Client: My target is a post-transcriptional regulator from Caldibacillus debilis, possibly just one domain of it: MDHPYDIYREEVKEALRCKLDEFALLDFTEVTEDDLWEMLTKKRWKKPQEDIHIYQIVSDIMSVKPSDMMNFISALEMTAENLFSEENQKELRELLK

The starting minibinder has 76 residues: SEREEELKRRLIRVALALLGRARSIARRAAKRNGEDPADVYDAAVKLLIDILKDAENDDIESALEKYEEFIERFLN

Predicted starting complex, target first:
């Protein structure tokens, strides 16, 4: 499903890259650009503004924390066996703290 | 005016390009000044977002002043 901010994605691509580089420095390398954009569109921007500005989109991108992505990715992946793994729960709690 | 809109778009494009290089810029500036690279990076990113905000709000003079500040603090 399309999101109203999709028209800005290419313009803010350097901000997406910057955030993914931050995640890579923290050894959080499983996050793709598509994952980041999907989290933003489905969680941060559920109620998009008609008069949104590039600086607001960039600010939101740069404010994303590893815990935000871990919560989003874990929700998508926790539908089965990962939710019951004690090691995954321990790792998740350490990242979410 | 169309001149101001073109300058606005150029400022936004430059700020975004600098954001893509912010980590290396901050690392070099921190080394030159004996500062913590993480702190310099955070300051650089914040200033770049402020430049974007000023440009999009048509505060072009303020955006240019912040751009000069960015050059002085992080590129010199």
């Amino acid at each position: 499903m399309d999101h109203p901010y999709d028209i800005y994605r290419e313009e803010v691509k350097e901000a997406l890259r910057c955030k993914l580089d931050e995640f890579a420095l923290l050894d959080f390398t499983e996050v793709t650009e598509d994952d980041l954009w999907e989290m933003l569109t489905k969680k941060r921007w559920k109620k998009p503004q008609e008069d949104i500005h590039i600086y607001q989109i960039v600010s939101d991108i740069m404010s994303v924390k590893p815990s935000d992505m871990m919560n989003f990715i874990s929700a998508l992946e926790m539908t089965a066996e990962n939710l019951f793994s004690e090691e995954n729960q321990k790792e998740l709690r350490e990242l979410l703290k | 005016s169309e001149r101001e809109e073109e300058l606005k778009r150029r400022l936004i494009r430059v700020a975004l390009a600098l954001l893509g290089r912010a980590r290396s810029i901050a690392r070099r500036a921190a080394k030159r000044n004996g500062e913590d690279p993480a702190d310099v990076y955070d300051a650089a990113v914040k200033l770049l977002i402020d430049i974007l905000k000023d440009a999009e709000n048509d505060d072009i003079e303020s955006a240019l002043e912040k751009y000069e500040e960015f050059i002085e603090r992080f590129l010199n």

Where is the site?

Consultant: It is almost entirely helical. One stretch of the target supplies Glu11, Glu14, Ala15, Arg17, Cys18, Asp21, Glu22 and Leu25. Another supplies Ile54, Tyr55, Val58, Ser59 and Met62, beside the loop residue His53. All structures and outcomes here are model predictions, not experimental results. The starting binder, which cannot be placed reliably on the target, is the parent sequence until a better variant replaces it.

Client: What is the expected outcome of changing binder Leu52 to Tyr?

Consultant: Binding is likely impaired relative to the parent sequence. The position is in helix 2, but neither design docks convincingly, so contacts cannot explain the loss.

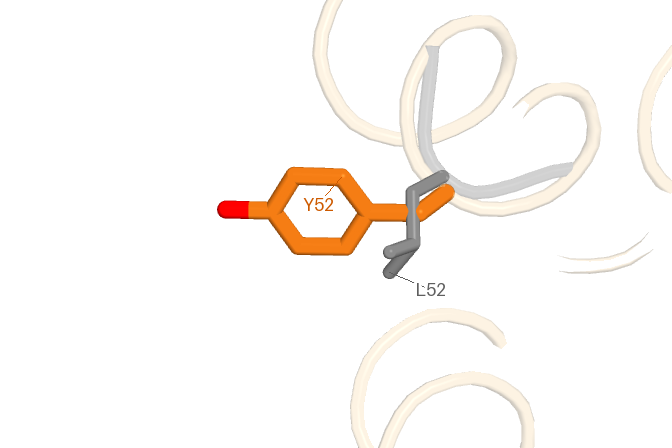
Leu52 to Tyr, with the old binder overlaid on the new pose, the old side chain gray and the new one orange; target residues, blue in close-ups, are too distant to appear. The close-ups each come from a single predicted structure, whose polar contacts are dashed; the description keeps to bonds found in a majority of the models.

Client: Does Leu16 to Ala damage binding?

Consultant: It does; predicted binding suffers. Alanine removes nonpolar surface from helix 1, though without a dependable pose I cannot tie that to a contact.

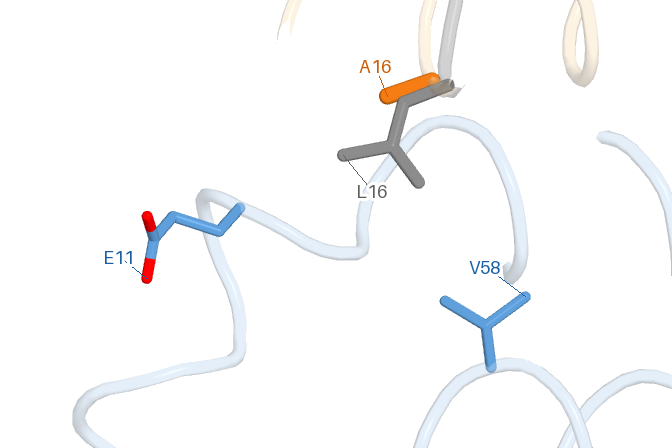
Leu16 to Ala, with target Glu11 and Val58.

Client: Would Asp42 to Arg mature affinity?

Consultant: No, predicted affinity stays about flat. Reversing this charge on helix 2 leaves the placement uncertain, and the parent sequence stands.

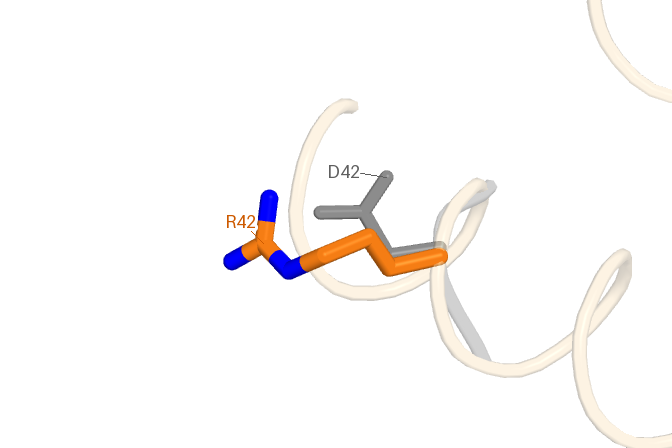
Asp42 to Arg, with no target residue near enough to draw.

Client: Does a variant with Arg21 to Asn and Asn57 to Phe bind less or more avidly?

Consultant: More avidly, by prediction, and both substitutions enter the parent sequence. A defined pose now emerges. Binder Phe57, on helix 2, rests against target His53 and Tyr55, whose rings suit an aromatic partner. Binder Asn21, on helix 1, makes no consistent contact. That suggests Phe57 matters more, but no variant separates the two substitutions.

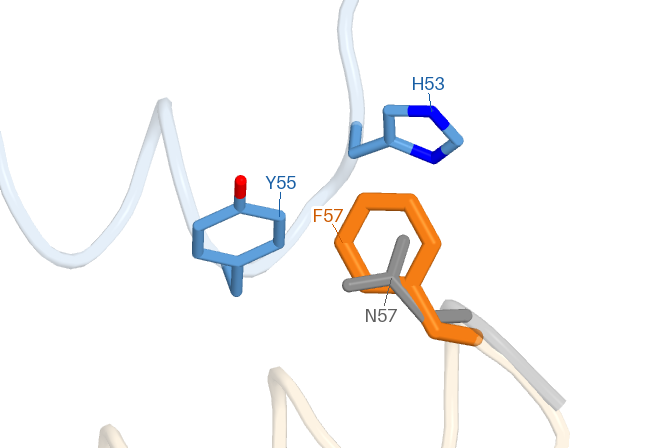
Asn57 to Phe, with target His53 and Tyr55.

Client: Is it true that Val45 to Lys with Lys53 to Asp leaves binding unaffected?

Consultant: No, binding is expected to drop. In the parent sequence, these helix 2 residues meet the target, Val45 at Met62 and Lys53 at Tyr55. The variant loses its defined pose. A charge may sit poorly against methionine, and aspartate lacks the long carbon chain that lysine can lay along a ring.

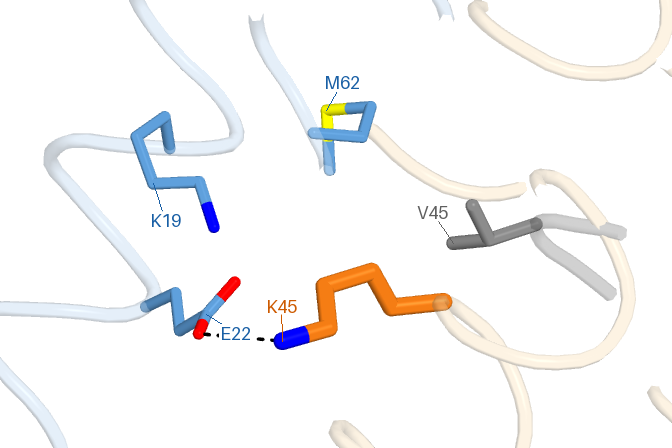
Val45 to Lys, with target Lys19, Glu22 and Met62.

Client: How should Leu16 to Phe compare with the parent sequence?

Consultant: Binding is likely impaired. Binder Leu16 lies against target Glu11, and with phenylalanine the docking becomes uncertain. Since alanine also does worse, I infer that this position prefers leucine's intermediate size or its shape.

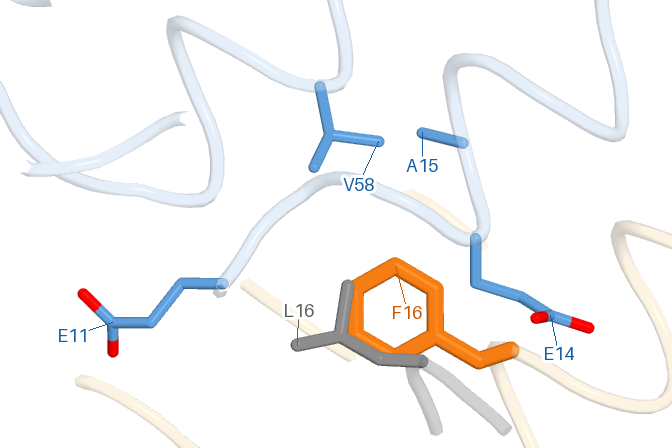
Leu16 to Phe, with target Glu11, Glu14, Ala15 and Val58.

Client: Do Leu19 to Lys and Tyr41 to Phe together harm binding?

Consultant: They do; predicted binding suffers badly. Binder Leu19, on helix 1, nestles against target Ala15 and Cys18. Binder Tyr41, on helix 2, contacts target Cys18 and Glu22 and hydrogen-bonds to that glutamate. The variant has no reliable placement. Lysine brings charge to a nonpolar patch and phenylalanine lacks the hydrogen-bonding hydroxyl, so either could be responsible.

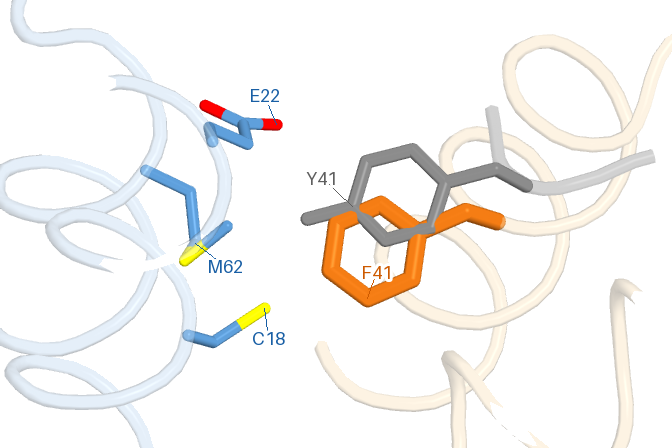
Tyr41 to Phe, overlaid on the earlier pose, with target Cys18, Glu22 and Met62.

Client: Would Tyr41 to His plus Leu52 to Tyr count as affinity-maturing?

Consultant: No, the pair sharply erodes predicted affinity, and no clear pose survives. Histidine may be too short to reach target Glu22 as tyrosine does. Binder Leu52 sits against target Tyr55 and Val58, where a bulky ring may not fit, in keeping with its poor result alone.

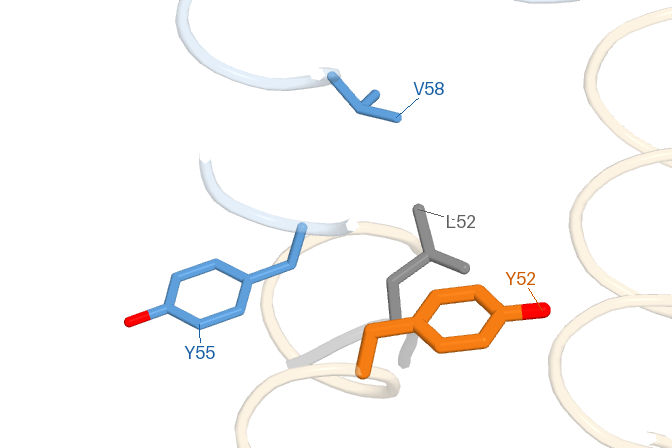
Leu52 to Tyr, overlaid on the earlier pose, with target Tyr55 and Val58.

Client: With Ala17 to Glu and Leu19 to Ser, is binding less or more avid?

Consultant: Far less avid in the model, with the docking unresolved. In the parent sequence, Ala17 on helix 1 only grazes target Glu14, whereas Leu19 covers target Ala15 and Cys18. A small, polar serine probably leaves that patch unfilled, although its effect is not isolated.

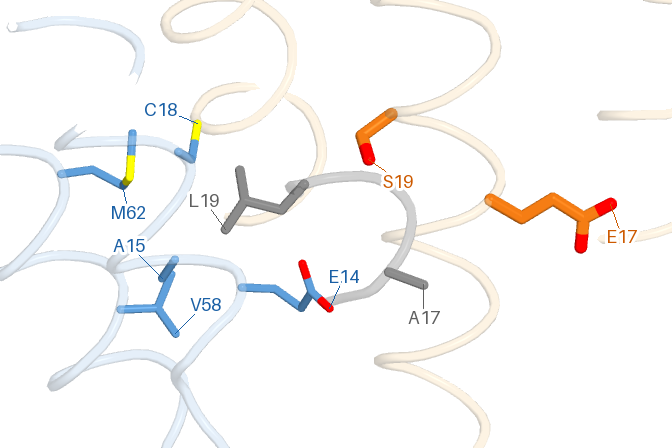
Leu19 to Ser and Ala17 to Glu, overlaid on the earlier pose, with target Glu14, Ala15, Cys18, Val58 and Met62.

Client: Would Ala17 to Glu with Gly20 to Glu leave binding unchanged?

Consultant: No, predicted binding rises, and both join the parent sequence. Binder Gly20, on helix 1, only skims target Glu14 and Arg17. Glu20 forms a salt bridge with that arginine and leans on Glu14, despite their like charges. Binder Glu17 has no lasting contact.

Nearby, binder Arg13 gains a salt bridge to target Glu14 and a hydrogen bond to the backbone of target Glu11, while binder Leu16 shifts from Glu11 to Glu14. The new pairings plausibly outweigh the repulsion, but neither substitution can take sole credit.

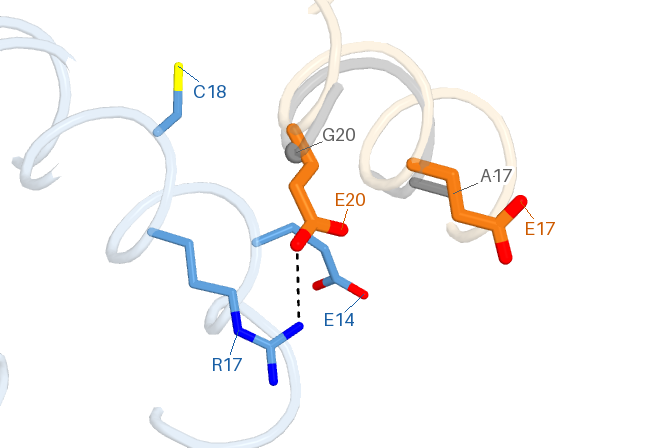
Gly20 to Glu and Ala17 to Glu, with target Glu14, Arg17 and Cys18.

Client: What is expected from Leu19 to Trp with Tyr41 to Arg?

Consultant: Binding is likely much impaired, and the pose becomes doubtful. Binder Leu19 by now touches target Met62 as well as Ala15 and Cys18, a space that tryptophan may overfill. Arginine could in principle pair with target Glu22, but may not replace the tyrosine ring against Cys18.

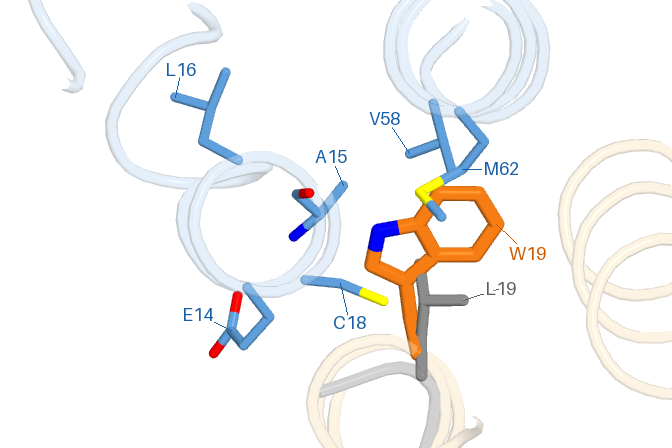
Leu19 to Trp, overlaid on the earlier pose, with target residues including Ala15, Cys18 and Met62.

Client: Is Leu19 to Gln with Arg23 to Phe damaging?

Consultant: It is; computed binding suffers greatly. In the parent sequence, Arg23 on helix 1 lies along target Leu25, but the variant cannot be placed with confidence. Glutamine is near leucine in size, so its polarity may be the trouble at position 19. The phenylalanine's share is unknown.

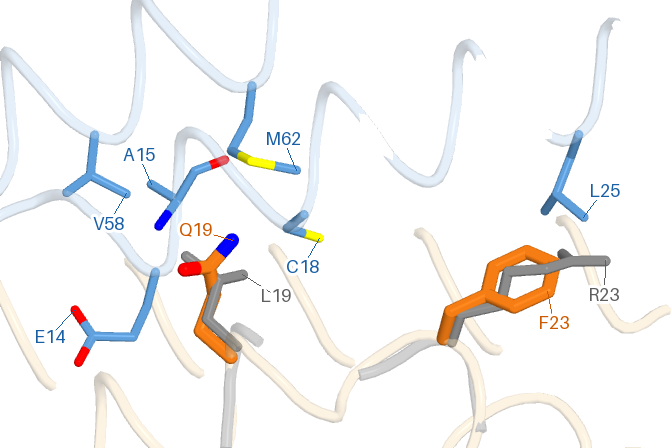
Leu19 to Gln and Arg23 to Phe, overlaid on the earlier pose, with target residues including Ala15, Cys18, Leu25 and Met62.

Client: Would Arg23 to Ile be an affinity-maturing substitution?

Consultant: Yes, it matures predicted affinity by a large margin and is carried forward. Where arginine meets only target Leu25, isoleucine also fits against target Asp21 and Glu22. Those acids might seem to call for a positive partner, yet the arginine shows no salt bridge to them. A compact, branched side chain probably fits better against their carbon atoms and the leucine.

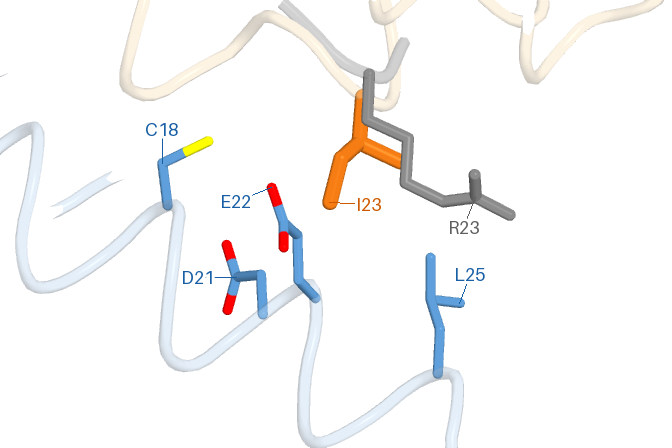
Arg23 to Ile, with target Cys18, Asp21, Glu22 and Leu25.

Client: Does the variant with Tyr41 to Gly and Phe57 to Leu bind less or more avidly?

Consultant: Much less avidly, by prediction. Glycine gives up the contacts with target Cys18 and Glu22, including the hydrogen bond. Leucine keeps target Tyr55 but loses His53. Helix 1 is affected too: binder Arg13 loses its hydrogen bond to the target backbone, binder Leu19 parts from Cys18, and binder Glu17 comes near the like-charged target Glu14. The two aromatic residues may together help seat the whole binder.

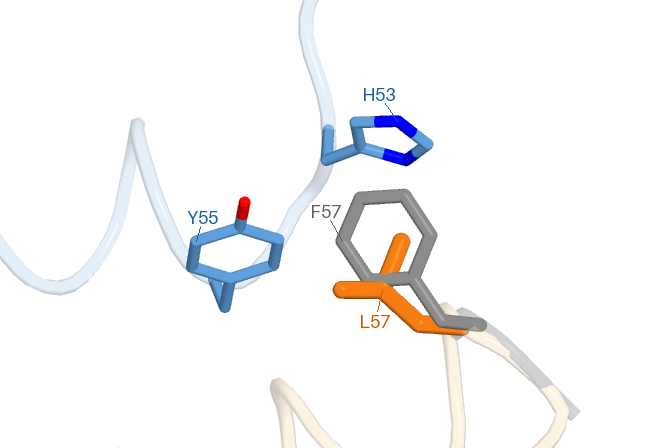
Phe57 to Leu, with target His53 and Tyr55.

Client: Is binding unaffected by Leu19 to Asn with Val45 to Leu?

Consultant: No, it is expected to drop steeply, leaving no trustworthy pose. Both binder positions touch target Met62 in the parent sequence. Asparagine puts a polar amide into that nonpolar cluster, and the larger leucine at 45 may crowd it.

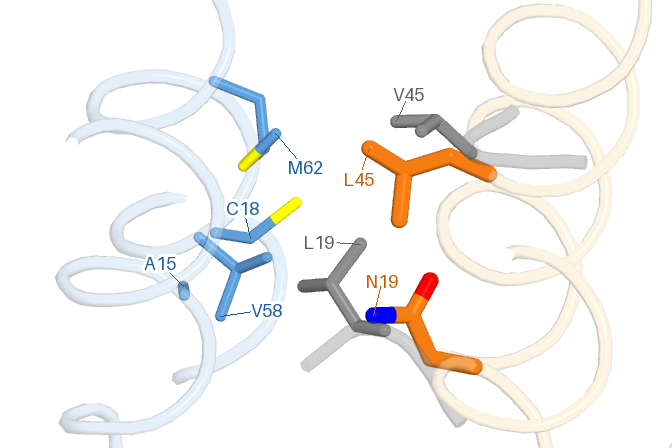
Leu19 to Asn and Val45 to Leu, overlaid on the earlier pose, with target Ala15, Cys18, Val58 and Met62.

Client: What is the outlook for binder Glu17 to Arg?

Consultant: Binding is likely impaired relative to the parent sequence. Both side chains merely brush target Glu14. Charge alone would seem to favor arginine, so the contacts do not explain this result.

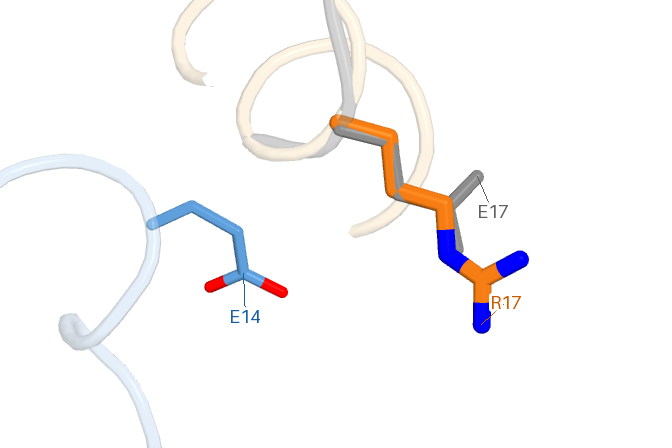
Binder Glu17 to Arg, with target Glu14.

Client: Do Ala43 to Glu and Leu52 to Ile damage binding?

Consultant: They don't; predicted binding improves, and the parent sequence takes both. Binder Ile52 keeps leucine's contacts with target Tyr55 and Val58 and adds target Ile54. Position 43, also on helix 2, has no regular target contact before or after. Isoleucine's branching may suit this hydrophobic patch, though a contribution from Glu43 cannot be excluded.

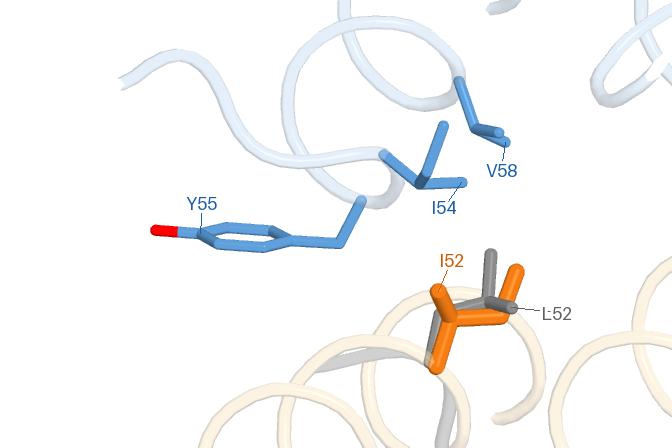
Leu52 to Ile, with the old binder overlaid on the new pose, beside target Ile54, Tyr55 and Val58.

Client: Would Lys53 to Ala mature affinity?

Consultant: No, modelled affinity stays roughly flat, so lysine remains. Alanine still touches target Tyr55, suggesting that neither lysine's charge nor its length is essential. The earlier loss with aspartate here may instead reflect its negative charge or the accompanying Val45 to Lys.

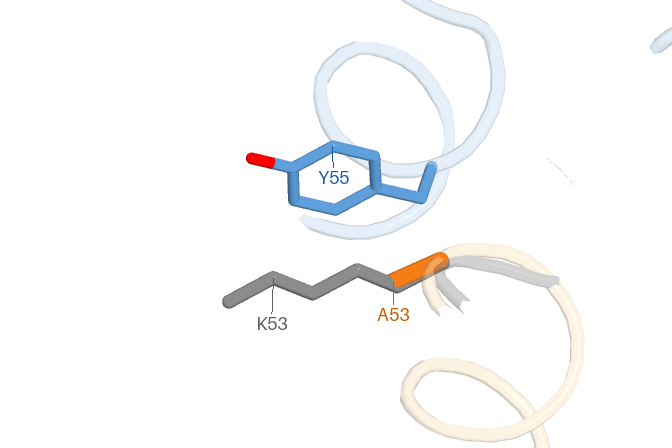
Lys53 to Ala, with target Tyr55.

Client: Which design is best overall?

Consultant: It carries Ala17 to Glu, Gly20 to Glu, Arg21 to Asn, Arg23 to Ile, Ala43 to Glu, Leu52 to Ile and Asn57 to Phe. It is predicted to bind far better than the start, with a confidently modelled interface. Its sequence is: SEREEELKRRLIRVALELLENAISIARRAAKRNGEDPADVYDEAVKLLIDIIKDAEFDDIESALEKYEEFIERFLN

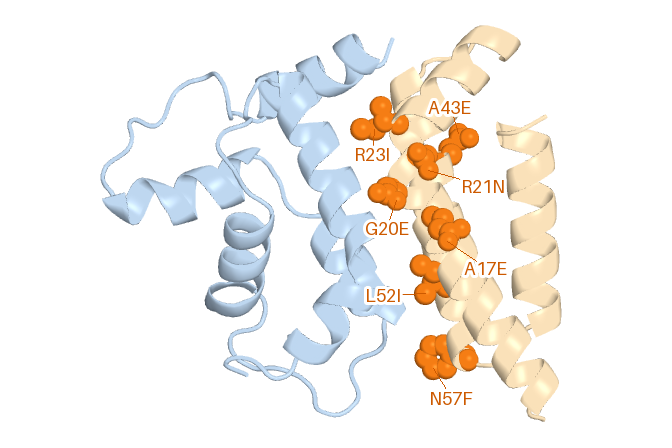
The final complex, with the target pale blue, the binder pale orange and side chains that differ from the start as orange spheres.

Client: What does this target want from a binder?

Consultant: The predictions favor closely fitted nonpolar side chains on two helices, supported by polar pairings. On helix 1, they favor leucine at 19 against target Ala15, Cys18 and Met62, isoleucine at 23 against target Asp21, Glu22 and Leu25, and a midsized leucine at 16. Binder Arg13 and Glu20 complement the charges of target Glu14 and Arg17, respectively.

On helix 2, they favor tyrosine at 41 for its ring and its hydrogen bond to target Glu22, and valine at 45 against target Met62. Binder Ile49 and Ile52 cover the patch around target Tyr55 and Val58, binder Glu56 hydrogen-bonds to the backbone of target Ile54 and Tyr55, and an aromatic ring at 57 spans target His53 and Tyr55. Binder position 53 accepts lysine or alanine. The roles of binder Arg13, Ile49 and Glu56 rest on modelled contacts alone.

The predictions disfavor alanine or phenylalanine at binder position 16, arginine at 17 and tyrosine at 52. Above all, they argue against replacing Leu19 or Tyr41: every such variant fares far worse, although each carries two substitutions.